# Fitting a minibinder to a DUF7673 domain

A phenylalanine projects from a helix of our target, a DUF7673 domain-containing protein from Alphaproteobacteria, and a 66-residue minibinder gathers side chains around its ring. The structures here are models, so every effect on binding is computed rather than measured.

Target: MNETGNISHSDAQAALDRLLPLALSDTGQSRITANFLLAWWNAHDHGGFDIADLFSVDRAVADDMACLFAFLGQHGGAVYADAFGRRAEMVKLIRLWRNADVEAAE

Starting binder: SNRPLTDAERDRLLRFFRSQFGPYVEIDEPVLADLKRRIEGMNALEAVKVAMRALAELSAEAKRRQ

Structure prediction before any mutation:
Amino acid sequence: MNETGNISHSDAQAALDRLLPLALSDTGQSRITANFLLAWWNAHDHGGFDIADLFSVDRAVADDMACLFAFLGQHGGAVYADAFGRRAEMVKLIRLWRNADVEAAE
Amino acid sequence: SNRPLTDAERDRLLRFFRSQFGPYVEIDEPVLADLKRRIEGMNALEAVKVAMRALAELSAEAKRRQ
């Protein structure tokens, strides 16, 4: 139940769908955006997000990060890219930014 | 959807911040108390924006001292 009512699934979906194309490109903030998304998906295997990097992205990007983060913080259980239908895009981020083939794709 | 967070929700949110950002920025009791006061009366999105910026400032400041 979305008890807080402040961030809907569709709001989080929209934030993710703006962040993913940026993370998959090669602009100056793409690496930072990818670090954020991969930390959400599996920081243990793919590294955490250095919060100071919020100063190195556009305000709109930081706002989208905050939106997704607020959604995740409101939910007690794990919510991952599968819930948003974006697993394939997350796999691409690993290949692009961690210089590793995903074991399932080998 | 714009309603202020309850006291319990603020505590839960700040615990989540400590778990996620603790490796990168020291989040001790004074920092938690300050963040909780800053987000009083805020909805979830505004609270996250304020807290994330505050933690980012703390982390960046610590890095400049090194």

Every swap is made in the binder. Each design is built from, and compared with, the best so far, which we call the parent.

## The face of helix 3

Q: On binder helix 3, M52 touches target I51, L54, A66 and F69, A56 meets target I51, L54 and F55, and K63 forms a salt bridge with target D50. After M52->G, A56->Q and K63->R, does the binder attach better?

A: No, it is predicted to attach less well, and no reliable bound arrangement emerges. Glycine may leave a cavity and glutamine may crowd a nonpolar patch, but the effects cannot be separated. The parent stays.

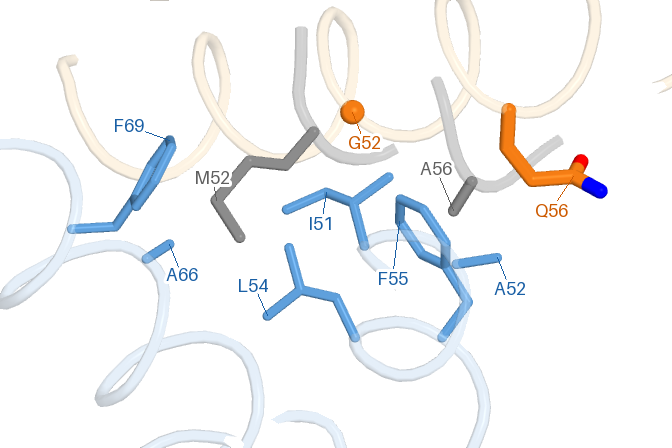
A56->Q and M52->G near target I51, L54, F55 and F69, with old side chains gray, new ones orange and target residues blue. Each close-up shows one of several predicted models, with close polar atoms joined by dashes; the text counts only contacts that most of the models share.

Q: Binder R53, on the same helix, sits near the like charge of target R59. Which way does R53->W shift affinity?

A: Upward; predicted affinity rises. The tryptophan lies against target L54 and F55, so the swap probably both relieves repulsion and covers nonpolar surface. Although binder N2 loses a backbone hydrogen bond to target N6, and binder E57 eases off target F55, this becomes the parent.

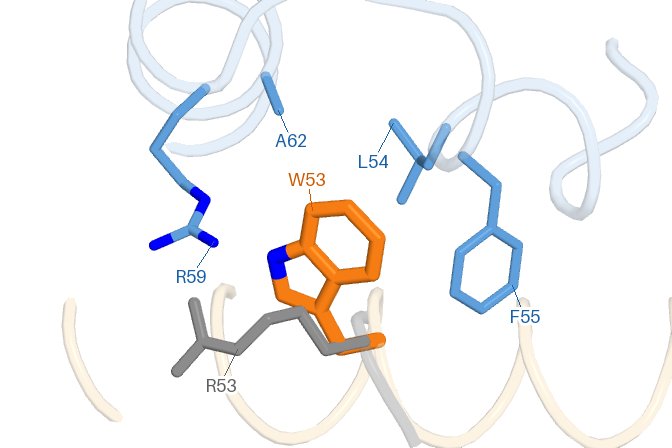
R53->W beside target L54, F55, R59 and A62.

Q: Binder L55, also on helix 3, now rests on target I51. Does L55->I improve recognition?

A: No, modeled recognition worsens, and leucine stays. Isoleucine still reaches target I51, but binder S59 loses contact with target A52. Branching nearer the backbone may change how the helix sits.

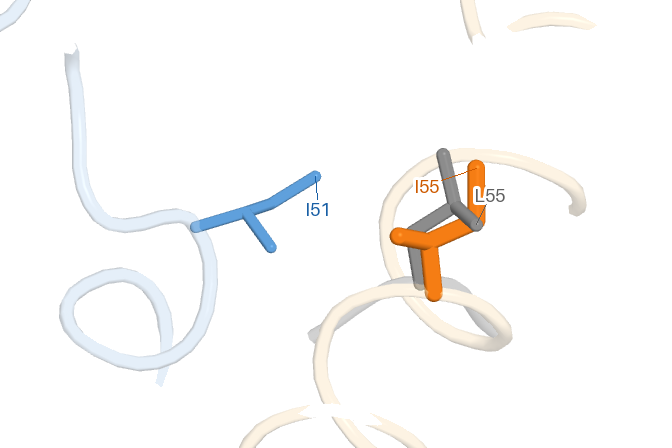
L55->I next to target I51.

Q: Early in helix 3, binder L45 covers target A66 and C67. Weaker or stronger: the binder with L45->R?

A: Much weaker, by prediction, and the binder cannot be placed with confidence. These small, uncharged neighbors probably offer little compensation for burying a charge. We keep leucine.

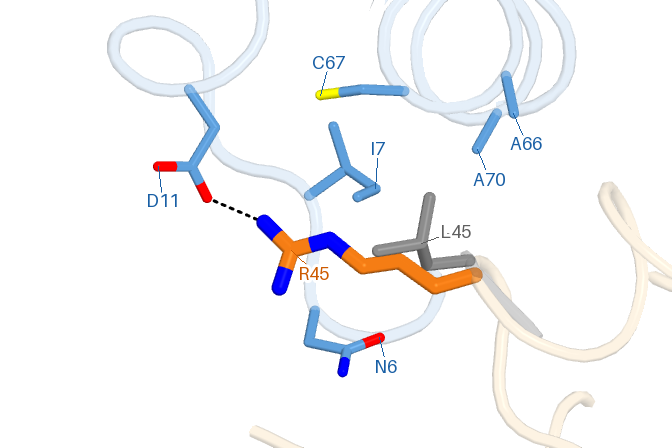
L45->R with target I7, A66, C67 and A70.

Q: Late in helix 3, binder A60 only grazes target A52 and F55. Would you say the binder attaches better after A60->I?

A: No, predicted attachment is about as before. Isoleucine makes fuller contact with both residues, but that may merely offset the loss of alanine's strong preference for helices. The parent is unchanged.

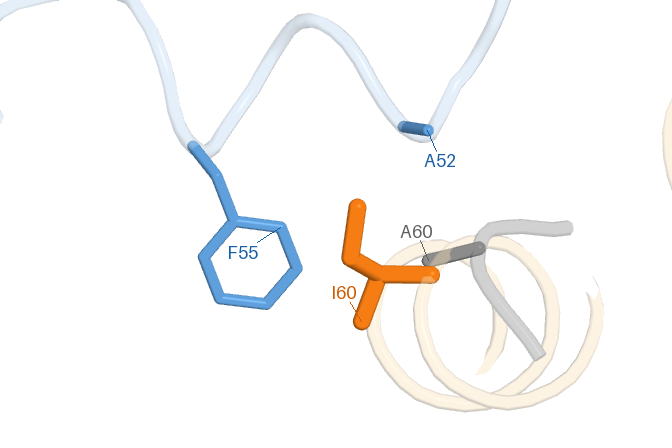
A60->I beside target A52 and F55.

## The N-terminal loop and the helices

Q: Binder N2, in the opening loop, brushes target G5, while binder L55 leans on target I51. In which direction do N2->Y and L55->V move affinity?

A: Upward, the models predict, and both swaps carry forward. Tyrosine lies along target N2, N6 and I7, hydrogen bonding to target D11 and the backbone of target S8. Valine simply keeps the contact with target I51. The new contacts suggest a role for tyrosine, though this pair does not isolate it.

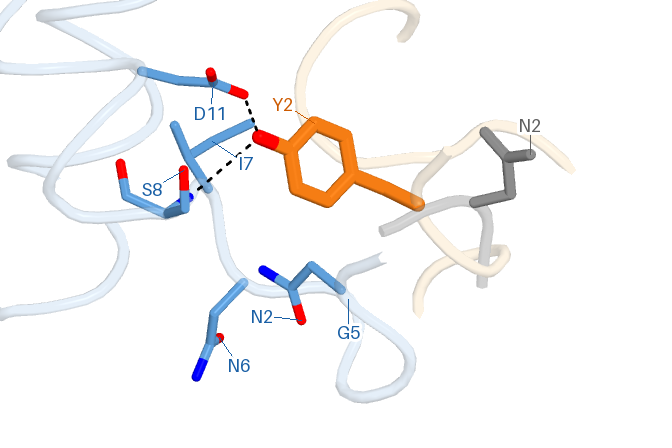
N2->Y among target N2, N6, I7, S8 and D11.

Q: Near the end of helix 3, binder K63 pairs with target D50. Does K63->R alone improve recognition?

A: No, computed recognition worsens sharply, so lysine stays. Arginine forms salt bridges with target D50 and D53, while binder Y2 loses contact with target N2. These contacts do not explain so large a drop.

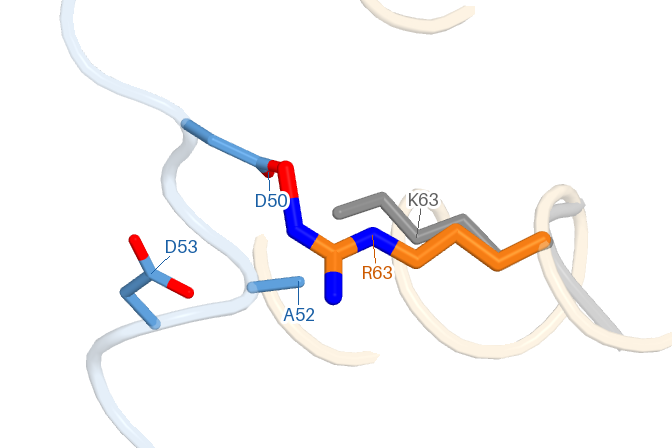
K63->R with target D50, A52 and D53.

Q: Binder F17, on helix 1, touches target F69. Binder M52 now meets target L54, M65 and A66, and binder A56 faces target I51, L54 and F55. Weaker or stronger with F17->L, M52->Y and A56->T?

A: Far weaker in the prediction, with no dependable complex to inspect. Hydroxyl groups entering a nonpolar patch could be costly, as could losing the helix 1 ring. None of the swaps is kept.

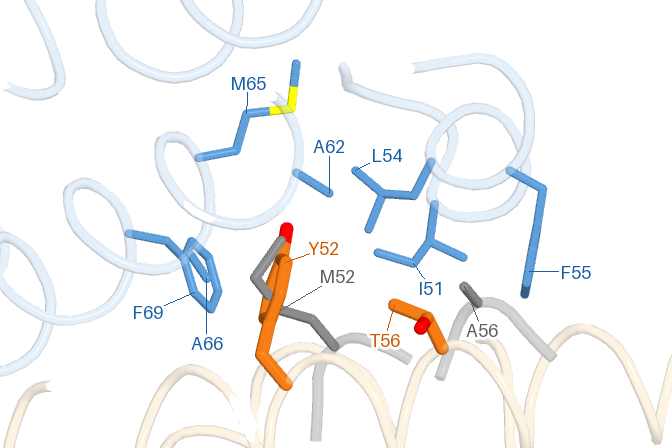
M52->Y and A56->T near target I51, L54, F55 and M65.

Q: Binder Y2 lies along the target's N-terminal loop, hydrogen bonded to target S8 and D11. Does the binder attach better after Y2->F?

A: No, it is expected to attach far less well. Both hydrogen bonds vanish, and the ring only skims target N6. Since just the hydroxyl is removed, that group probably anchors the ring where it can pack. Tyrosine stays.

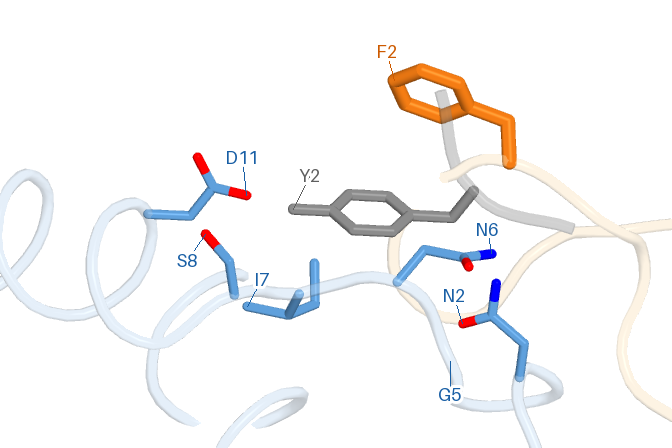
Y2->F with target N6, I7, S8 and D11.

Q: Binder F17 contacts target F69, and binder W53 covers target L54, F55 and A62. Which way does affinity go with F17->K and W53->I?

A: Steeply downward, by prediction, leaving the binder's placement uncertain. A charge beside target F69 and the loss of tryptophan's broad face are both plausible causes. The parent stands.

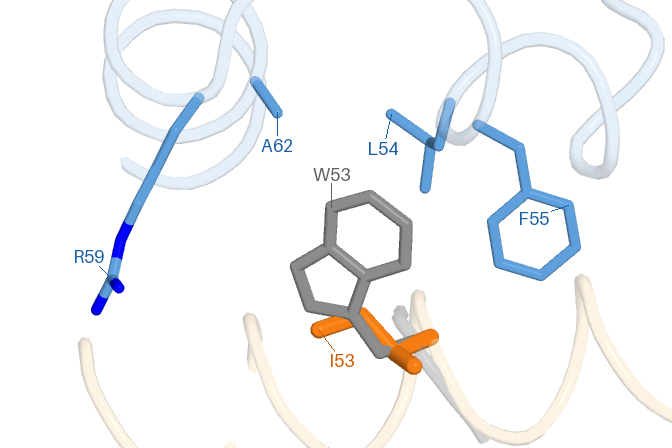
W53->I beside target L54, F55, R59 and A62.

Q: Binder Y2 holds the target's N-terminal loop and D11, while binder W53 rests on the patch around target F55. Do Y2->N and W53->R, which restore the starting residues, improve recognition?

A: No, predicted recognition is much worse, and no convincing complex forms. The pair presumably gives up the loop anchor and brings back repulsion with target R59. Both aromatics remain in the parent.

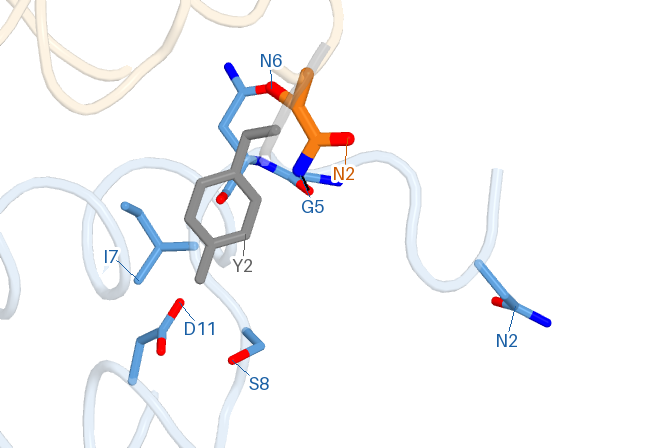
Y2->N near target G5, N6, I7, S8 and D11.

Q: Binder F17 meets target F69, binder L45 covers target A66 and C67, and binder E57 on helix 3 just reaches target F55. Weaker or stronger with F17->V, L45->F and E57->D?

A: Weaker, as modeled, so we keep the parent. Each new residue retains the old partners, and F45 also reaches target D63. However, binder K49 loses target D63, binder Y2 loses target N2, and binder R3 loses its hydrogen bond to the backbone of target T4. The larger ring may displace the lysine, but no swap is tested alone.

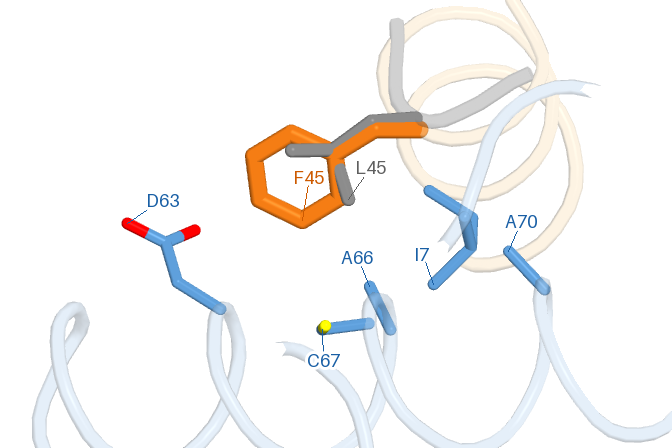
L45->F with target D63, A66, C67 and A70.

Q: Binder A60 still makes only glancing contact with target A52 and F55. Does the binder attach better after A60->R?

A: Yes, it is predicted to attach better, and this becomes the parent. Arginine lies against target F55, perhaps because its long chain and flat, charged tip suit an aromatic ring in a way isoleucine cannot. The distant binder loop changes too: Y2 gains a hydrogen bond to target S8 but leaves target N2, and R3 loses its hydrogen bond to target T4.

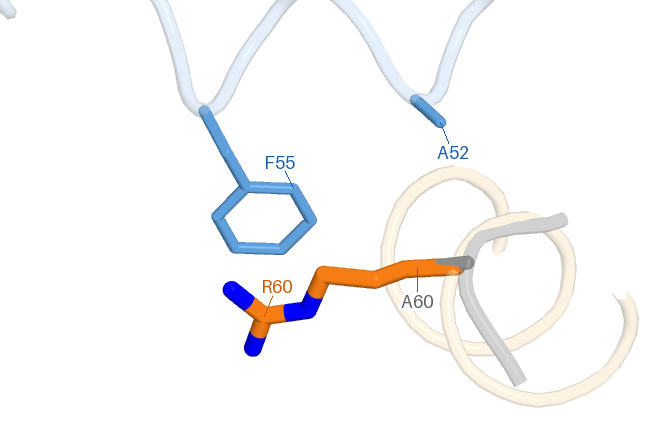
A60->R beside target A52 and F55.

## The nonpolar center around target F69

Q: Binder M52 sits among target L54, A66 and F69. In which direction does M52->F shift affinity?

A: Downward; computed affinity drops, and methionine stays. The ring keeps those partners and adds target I51 and M65, so the contacts alone do not explain the loss. A rigid ring may fit poorly among this parent's side chains.

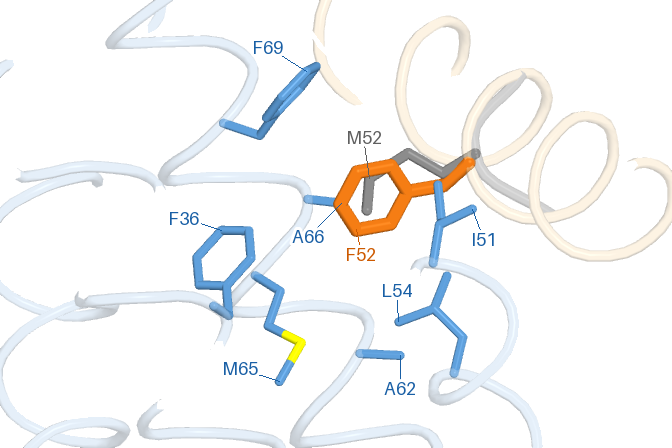
M52->F amid target I51, L54, M65, A66 and F69.

Q: Binder F17 and M52 both touch target F69, and binder V55 touches target I51. Do F17->I, M52->F and V55->L together improve recognition?

A: Yes, predicted recognition improves, and all three carry forward. Binder I17 and L55 keep the old partners, while F52 reaches target F36 as well as I51, L54, M65, A66 and F69. Binder F16 gains target G76, though Y2 loses a hydrogen bond to target S8. Because M52->F alone fares worse, its surroundings appear to matter: a smaller residue at 17 may make room, the restored leucine may help, or both.

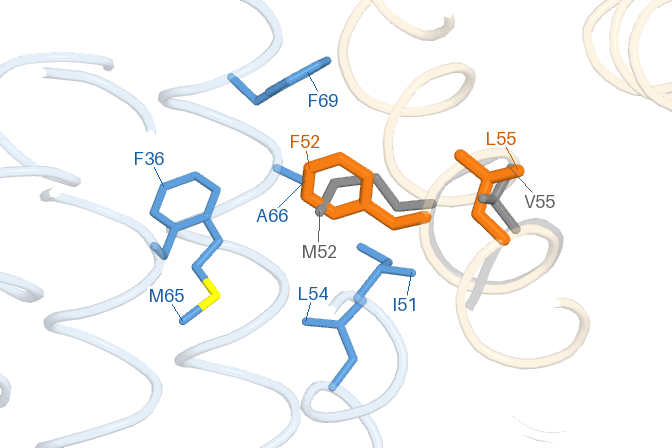
M52->F and V55->L with target F36, I51, L54, M65 and F69.

Q: On helix 1, binder F16 spans target F69, L72, G73, G76 and G77. Weaker or stronger with F16->Y?

A: Neither; predicted binding is about the same. Tyrosine keeps these contacts except target G76, suggesting that the ring does the work and the hydroxyl is merely tolerated. Phenylalanine stays.

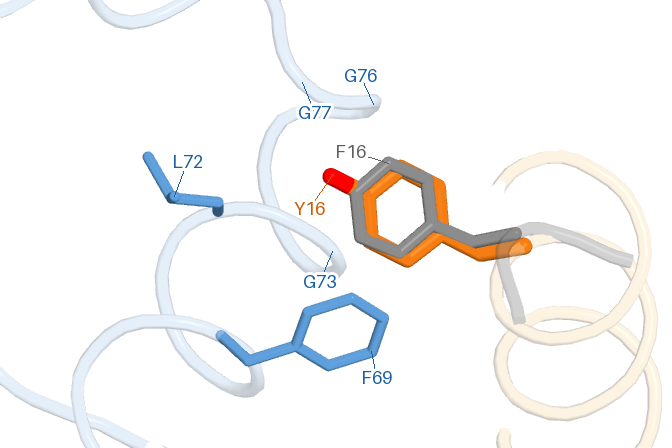
F16->Y near target F69, L72, G73, G76 and G77.

Q: Binder F52 occupies the pocket lined by target F36, L54, F69 and their neighbors. Does the binder attach better after F52->Y?

A: No, it is predicted to attach far less well, and the parent stays. Tyrosine remains in the pocket but loses target F36, and binder W53 loses contact with target R59. Burying a hydroxyl among nonpolar groups is the likely cost.

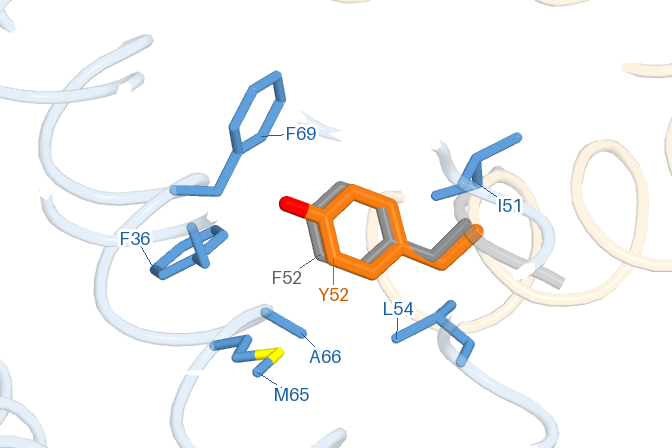
F52->Y amid target F36, I51, L54, M65 and F69.

## The whole interface

The best design carries N2->Y, F17->I, M52->F, R53->W and A60->R. Its interface is modeled with confidence, and it is predicted to bind far better than the starting binder.

Final binder: SYRPLTDAERDRLLRFIRSQFGPYVEIDEPVLADLKRRIEGMNALEAVKVAFWALAELSREAKRRQ

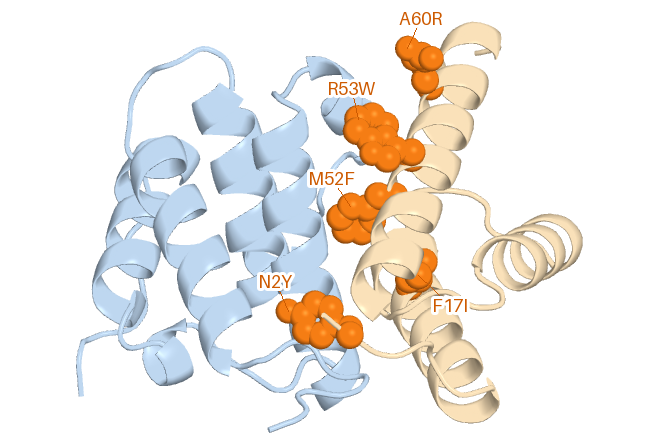
The final complex, with the target pale blue, the binder pale orange and side chains that differ from the start as orange spheres.

The predictions favor a nonpolar center on helix 3: leucine at binder position 45, tryptophan at 53 against target L54 and F55, and phenylalanine at 52 when accompanied by I17 and L55. Binder A56 stays small, although its replacements appear only alongside other swaps. From helix 1, F16 and F21 help surround target F69.

At the edges, they favor tyrosine at binder position 2 for hydrogen bonding to target D11, arginine at 60 against target F55, and lysine at 63 opposite target D50. They disfavor arginine at binder positions 45, 53 and 63, isoleucine at 55, a hydroxyl at 52, and loss of the hydroxyl at 2.